Interviewer: The target is a transposase, or possibly one domain of it: MAAVLNRLRRAQGQLAGVINMIEQGRDCKDVVTQLAAVSRALDRAGFKIVATGLRECLTGEAAEGQEPMSEAELEKLFLALA

The starting design is a 94-residue minibinder: SKEKEYRKELIQILKEFLSEYGDDISDPRIDLLRLVWKAGIRNKVSADIVRKAFEALQNMTPEEAKALVDKYDANPGGDDDEAVRALFDFLLNQ

Here is the predicted structure of the unmutated complex.
């Protein structure tokens, strides 16, 4: 999970950059291109979070104080990220 | 429905192959698996072809997988259907 947090923090910085580009009046093509990169970074992080949940479901092991996601919940989340 | 069955089949293939990668969620083969699966769903690629692509990526080193991820995911237009189909062609011809 530390690797996911690091990727999310990087995406957060990239999003701040997009906001700054808009405030500076940068060309729309450049803004959307960078925003698309942020979107892909978030999708990668989300996919890894759900993959961790799948692993916990298959092993029956979850973080303390948490219940493993059901198989139906995992399927719904994978489709949402597709 | 056929659409529901297709989605369930693709999810089952994904679950099967993700279980092979242990606890290392930073493994670049997981990133490549994401690219292949997402492209398969979006383009309604047959489950057989998706499975074969997953089998091919399992035989890659993490370094080889990272190179492909960097090639296809870092492009600002990164989910371009043409680029994704080139990825499938590459994997299936290895």
């Amino acid at each position: 999970m530390a690797a996911v947090l690091n990727r999310l923090r990087r995406a957060q910085g990239q999003l701040a950059g997009v906001i700054n580009m808009i405030e500076q009046g940068r060309d729309c093509k450049d803004v959307v291109t960078q925003l698309a990169a942020v979107s892909r970074a978030l999708d990668r992080a989300g996919f890894k979070i759900v993959a961790t949940g799948l692993r916990e479901c298959l092993t029956g092991e979850a973080a303390e104080g948490q219940e493993p996601m059901s198989e139906a919940e995992l399927e719904k989340l994978f489709l949402a990220l597709a | 429905s056929k659409e529901k069955e297709y989605r369930k089949e693709l999810i089952q293939i994904l679950k099967e192959f993700l279980s092979e990668y242990g606890d290392d969620i930073s493994d670049p083969r997981i990133d490549l698996l994401r690219l292949v699966w997402k492209a398969g769903i979006r383009n309604k690629v047959s489950a057989d072809i998706v499975r074969k692509a997953f089998e091919a990526l399992q035989n890659m080193t993490p370094e080889e997988a990272k190179a492909l991820v960097d090639k296809y995911d870092a492009n600002p237009g990164g989910d371009d259907d043409e680029a994704v189909r080139a990825l499938f062609d590459f994997l299936l011809n290895q």

Where do they meet?

Designer: On a mostly helical surface. The target's F47, A51, L54, F78 and L79 form a hydrophobic patch, flanked by its charged R7, R40, D43, R44, K48, R55, E71 and E75. The binder approaches mainly with its first two helices and the loop between them. Every structure and outcome here is computed, not measured, by comparing how well predicted interfaces fare. Each round changes the parent, the best design so far.

Interviewer: We begin with Q12I+K15A+L18N+K38R. In the first helix, Q12 has no steady contact, K15 pairs with target E71, and L18 lies against target A51, L54 and F78. In the second, K38 pairs with target D43.

Designer: The set is predicted to be damaging, and no reliable pose emerges. Losing a salt bridge and putting a polar group on the hydrophobic patch are both plausible causes.

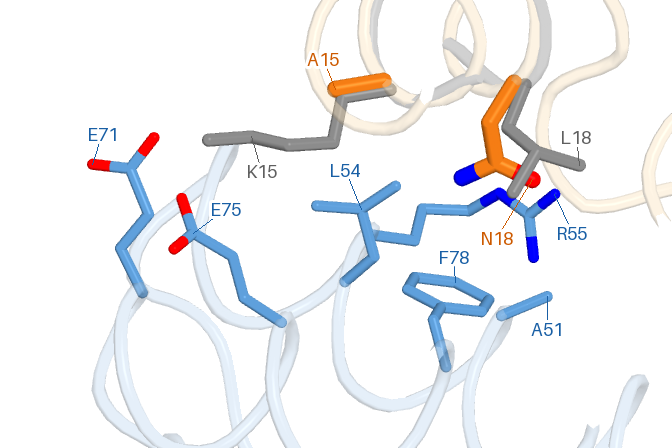
L18N and K15A, overlaid on the parent's pose near target A51, L54, E71 and F78, with old side chains gray, new ones orange and target residues blue. Throughout, dashed lines are the polar contacts of just the one model drawn; the text counts only contacts that most of the models share.

Interviewer: What about D31R alone? This second-helix aspartate forms salt bridges with target R7 and K48.

Designer: It is predicted to be damaging, again without a dependable pose. Arginine probably turns attraction to those two positive residues into repulsion.

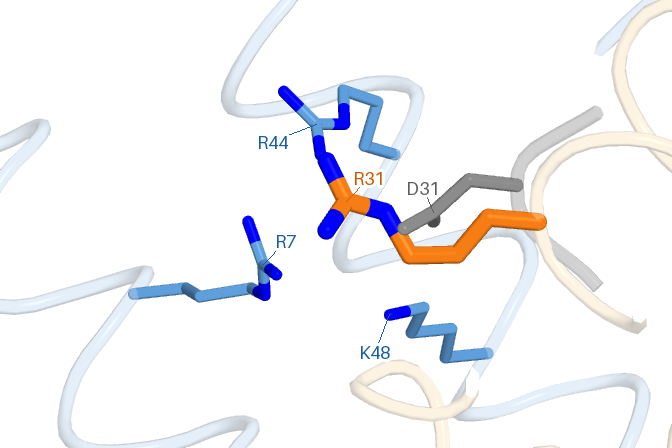
D31R, overlaid on the parent's pose beside target R7, R44 and K48.

Interviewer: K15Q+D73N replaces two charges with amides. K15 pairs with target E71, and D73, in the fourth helix, with target R44.

Designer: The prediction is damaging, with the placement uncertain. Amides can hydrogen-bond but cannot form salt bridges, so either loss might matter.

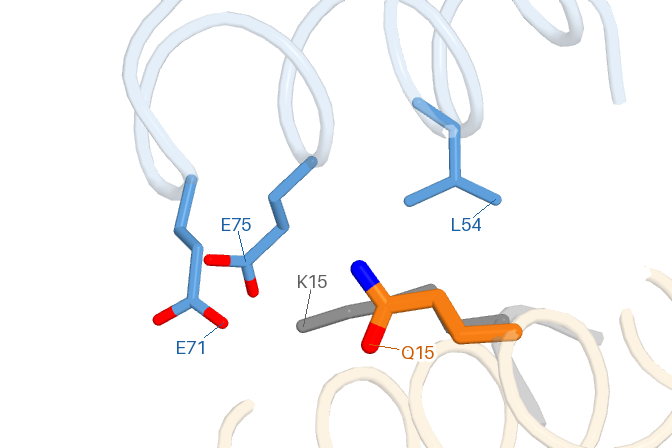
K15Q with target L54, E71 and E75.

Interviewer: And D23L, in the loop, where the aspartate only grazes target R55?

Designer: That is predicted to be tolerated, about level with the parent, which stays. Leucine also just brushes R55. Binder I25 gains contact with target K48 while binder L18 loses target L54. This edge position seems to contribute little here.

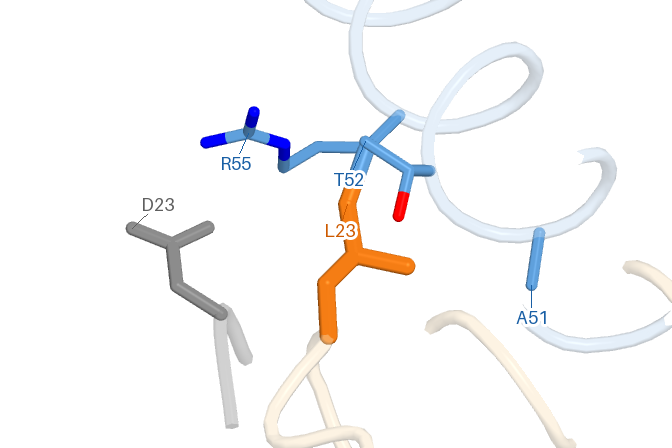
D23L near target A51, T52 and R55.

Interviewer: Next is L14W+D23Y+D31S+K38F. L14 rests on target F47 and F78, D23 skims target R55, and D31 and K38 hold their salt bridges.

Designer: Together they are predicted to be damaging, and the binder finds no convincing position. The lost charge pairs could explain that, as could crowding by tryptophan.

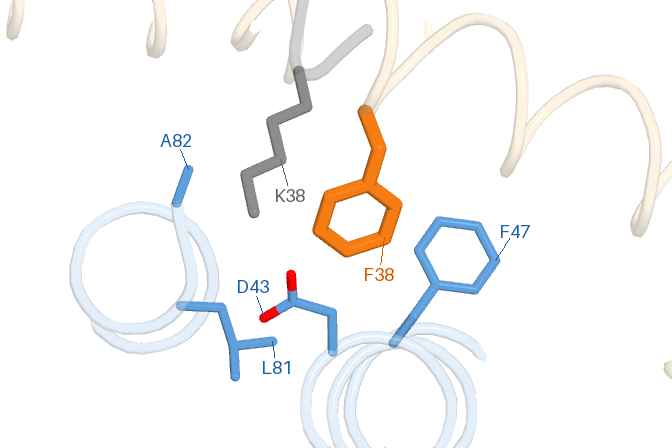
K38F near target D43, F47 and A82.

Interviewer: How does R34Q do? The arginine, in the second helix, lies against target R44 and F47.

Designer: It is predicted to be advantageous and gives us a new parent. Glutamine keeps both contacts and hydrogen-bonds to R44, while binder D73 gains a salt bridge with target R40. A neutral side chain likely relieves repulsion beside these arginines.

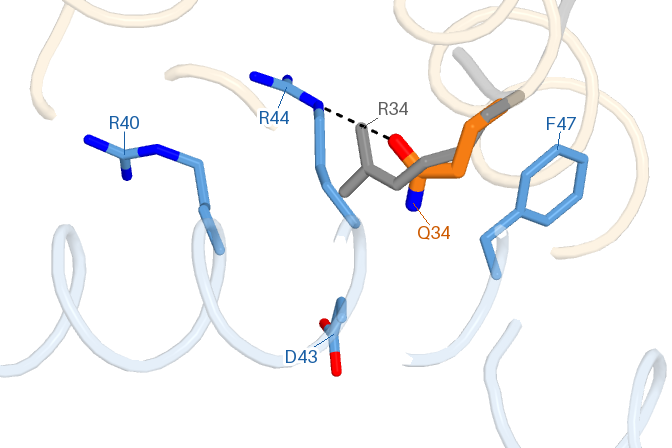
R34Q with target R40, D43, R44 and F47.

Interviewer: Then I11K+S19M+D23E+Q34F. I11 touches target E75 and L79, S19 has no steady partner, D23 now pairs with target R55, and Q34 has its hydrogen bond.

Designer: This combination is predicted to be damaging. K11 pairs with target E71 and E75 but leaves L79, and M19 reaches target L58 and T59. E23 loses the salt bridge, and F34 keeps its packing without the hydrogen bond. The gains apparently fail to cover the losses.

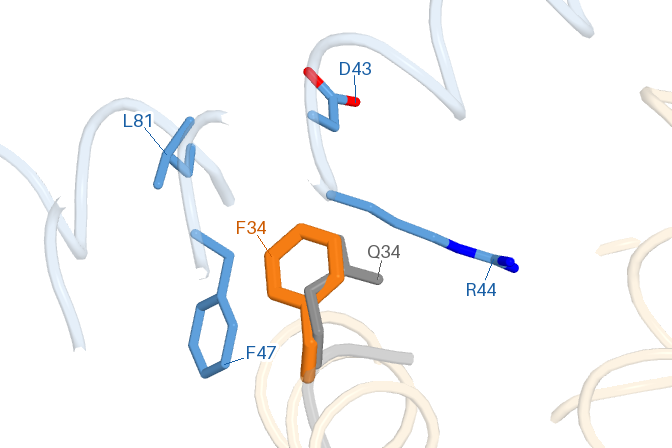
Q34F against target D43, R44 and F47.

Interviewer: What of I25L+Q34H+W37H+L68I? Loop residue I25 hydrogen-bonds to target K48 through its backbone, Q34 bonds to target R44, and second-helix W37 covers target F78, L79 and A82. L68 has no steady contact.

Designer: Damaging, the prediction says. L25 keeps the backbone bond, but H34 makes no hydrogen bond to R44 and H37 touches only F78. The smaller, more polar ring at 37 may cover the patch poorly.

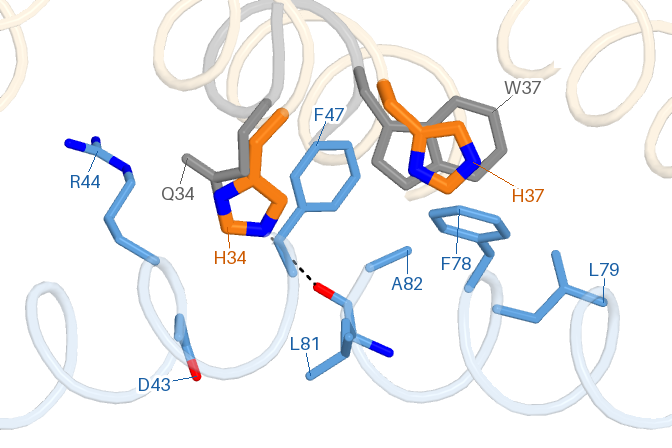
Q34H and W37H near target R44, F47, F78, L79 and A82.

Interviewer: Now L10V+K15M+W37F+Q58A. Binder L10 and Q58 lack steady contacts. K15 touches target L54 and pairs with target E71 and E75, and W37 covers the patch as before.

Designer: These are predicted to be advantageous, and all four carry forward. M15 gives up the salt bridges but lies along L54, E71 and F78, while F37 holds F78 and A82. So position 15 can do without charge. A long hydrophobic chain may suit it, though no change is isolated.

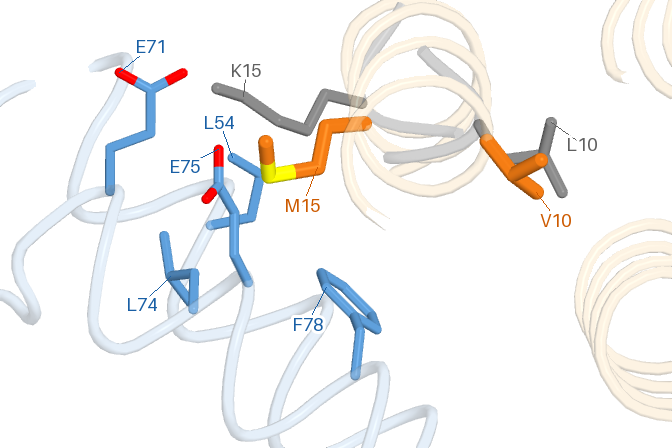
K15M and L10V, with target L54, E71, E75 and F78.

Interviewer: Consider L18M+I30D+D31Q+F37Y. L18, second-helix I30 and F37 all touch the target's hydrophobic patch, and D31 pairs with target R7 and K48.

Designer: The predicted effect is severely damaging. D30 pairs with K48 but abandons target F47, as does M18. Q31 trades two salt bridges for a hydrogen bond to target R44. Y37 adds contact with F47 and a bond to target F78's backbone, which seems too little compensation.

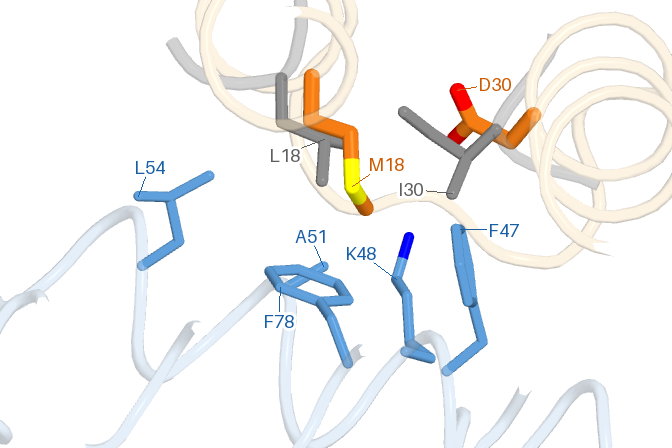
L18M and I30D near target F47, K48, A51, L54 and F78.

Interviewer: And K8L+I25Y? First-helix K8 hardly reaches target E75, while I25 touches target K48 and keeps its backbone bond.

Designer: The pair is predicted to be damaging. Yet L8 settles against E75, and Y25 keeps K48, adds target A51 and T52, and bonds to A51's backbone. The contacts don't explain this result.

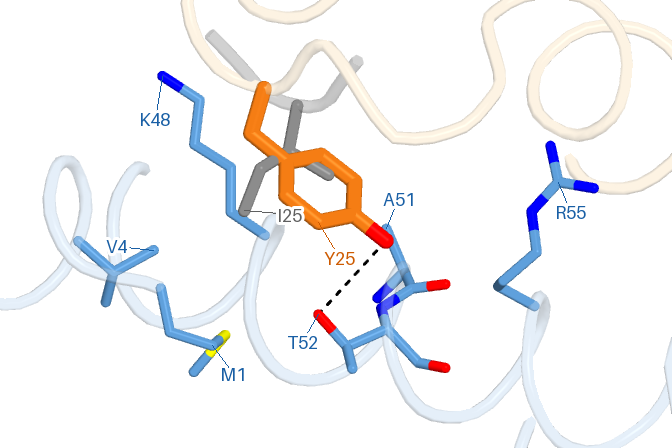
I25Y with target K48, A51 and T52.

Interviewer: R7Q+I11A shortens two side chains in the binder's first helix. Its R7 touches target L79, and I11 touches target E75.

Designer: This is predicted to be advantageous and becomes the parent. Q7 keeps L79, and A11 touches both E75 and L79. Binder M15 gains target L74, and binder F37 gains L79. Less bulk may let the helix seat better.

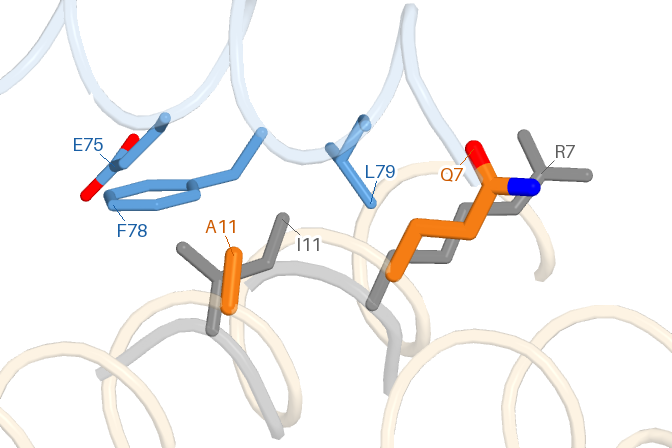
I11A and R7Q facing target E75, F78 and L79.

Interviewer: What happens with A11E+L33Q? A11 sits against target E75 and L79, and second-helix L33 grazes target F47.

Designer: They are predicted to be strongly damaging. E11 puts a negative charge close to E75, a likely source of repulsion. Q33 has no steady contact, and binder Q34 loses its bond to target R44.

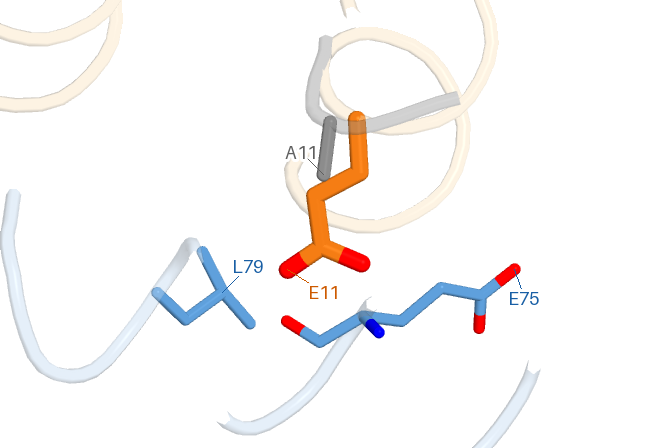
A11E beside target E75 and L79.

Interviewer: Take E3V+K8R+S19A+I30M. E3 has no steady partner, K8 now touches target E75, S19 brushes target L54 and L58, and I30 rests on target F47.

Designer: The set is predicted to be advantageous, so all four stay. R8 and M30 keep the same partners, and binder L33 now packs against F47, although binder L18 loses F47 and A51. Flexible methionine may help its neighbour fit, but the contacts give no clear explanation.

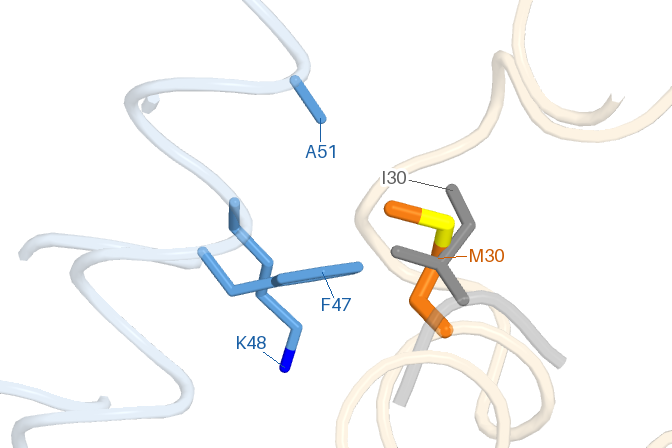
I30M near target F47, K48 and A51.

Interviewer: How about F37L+D73M? F37 covers target F78 and A82. D73 pairs with target R40 and R44 and also has a backbone hydrogen bond to R40.

Designer: That is predicted to be heavily damaging, leaving no trustworthy pose. An aromatic ring and a charged anchor go together, and either could be responsible.

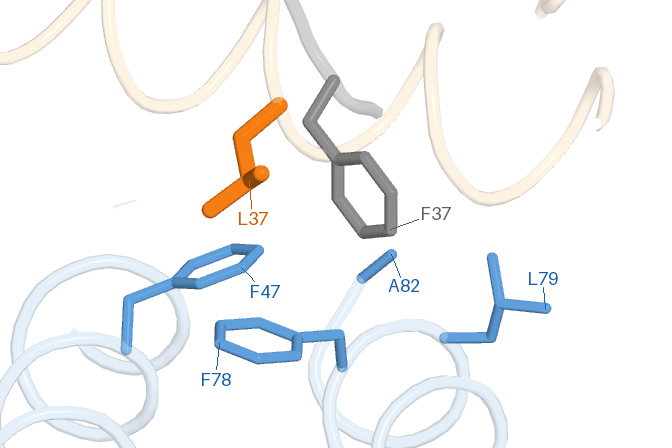
F37L with target F47, F78, L79 and A82.

Interviewer: Then R8H+I25W+M30Y+R42V. R8 touches target E75, I25 target K48 and M30 target F47, while R42 only skims target A82.

Designer: The prediction comes out damaging. H8 hydrogen-bonds to E75 and W25 spreads onto target A51 and T52, but Y30 scarcely reaches F47 and binder M15 loses target E71. Poorer cover of F47 may contribute. As with tyrosine, a large ring at 25 adds contacts in a design that fares worse.

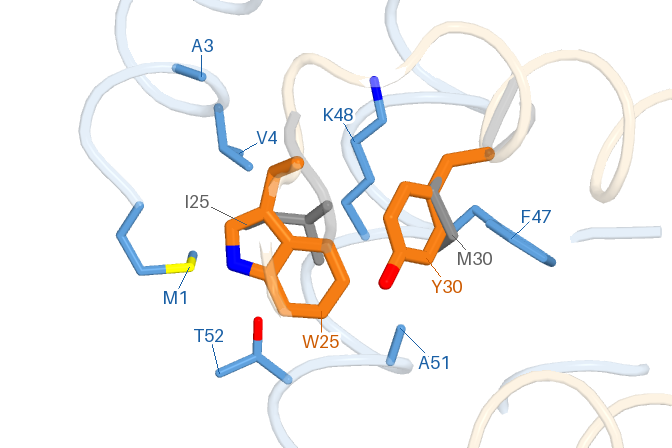
I25W and M30Y near target F47, K48, A51 and T52.

Interviewer: What about L14Y+D73N? L14 touches target F47 and F78, and D73 has both arginine salt bridges.

Designer: They are predicted to be very damaging. Y14 keeps its partners and N73 still touches target R40, but both bridges disappear. Binder M30 also loses F47, and binder D31 swaps its bridge to target R7 for one to R44. The missing charge is a likely cause, though tyrosine's bulk could share the blame.

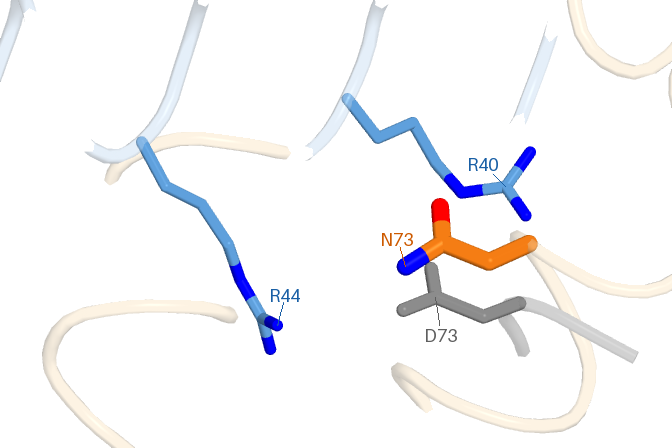
D73N beside target R40 and R44.

Interviewer: Next, Q7F+L18M+D31E+F37M. Q7 touches target L79, L18 and F37 share target F78, and D31 pairs with target R7 and K48.

Designer: The combination is predicted to be badly damaging, with no settled pose. Glutamate keeps the charge at 31, so its extra length or the three altered packing residues may be at fault.

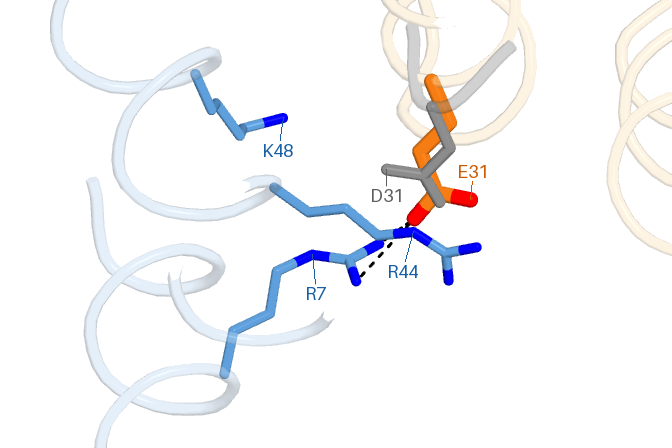
D31E with target R7, R44 and K48.

Interviewer: And A11K+D23Y+L35F+D73S? A11 touches target L79, D23 pairs with target R55, second-helix L35 grazes target R44, and D73 holds target R40 and R44.

Designer: These too are predicted to be severely damaging, and the placement is unreliable. Removing two acids and adding a lysine probably suits the target's arginines poorly.

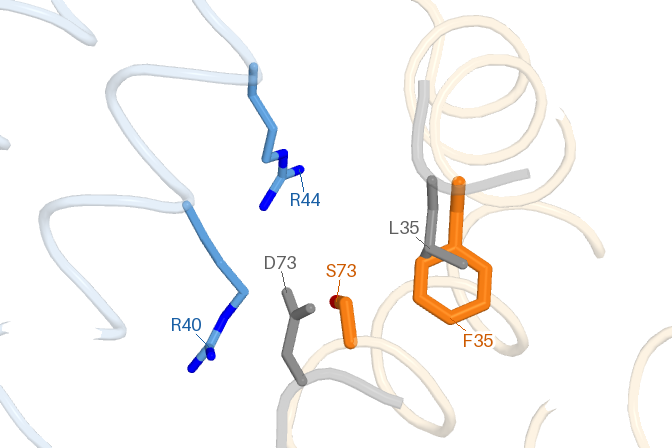
D73S and L35F near target R40 and R44.

Interviewer: Which design comes out best overall?

Designer: The one combining R34Q, L10V+K15M+W37F+Q58A, R7Q+I11A and E3V+K8R+S19A+I30M. It is predicted to be far better than the start, with a confidently modelled interface: SKVKEYQREVAQILMEFLAEYGDDISDPRMDLLQLVFKAGIRNKVSADIVRKAFEALANMTPEEAKALVDKYDANPGGDDDEAVRALFDFLLNQ

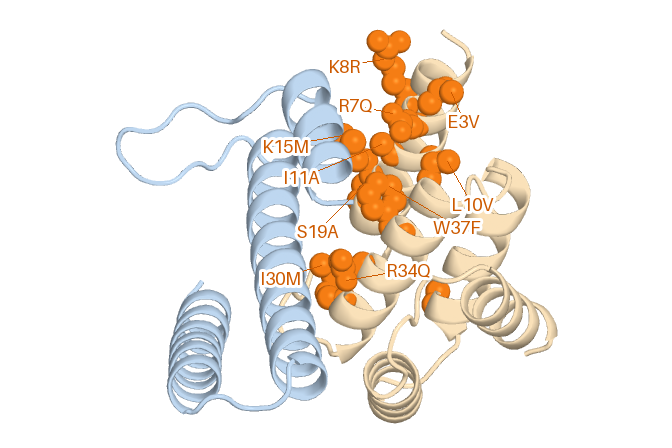
The whole final complex, target pale blue and binder pale orange, with side chains that differ from the start as orange spheres.

Interviewer: So what does this target want from a binder?

Designer: The predictions favor hydrophobic cover of target F47, L54, F78 and L79. Binder L14, M15, L18, M30, L33 and F37 supply most of it, with a small alanine at 11 and I41 against target L79 and A82.

Around that patch, they favor matched charges: binder D31 for target R7 and K48, D73 for target R40 and R44, and K38 for target D43. Binder D23 pairs with target R55 but was replaceable early on. At 34 they favor a neutral glutamine that can hydrogen-bond to target R44.

The clearest thing to avoid is arginine at 31 or 34, since single changes isolate both. The other warnings come from combined changes and are less certain: removing the acid at 73, putting a charge at 11, placing polar residues at 18 or 30, giving up phenylalanine at 37, and adding large rings at 14 or 25. Extra contacts alone do not ensure a better predicted interface.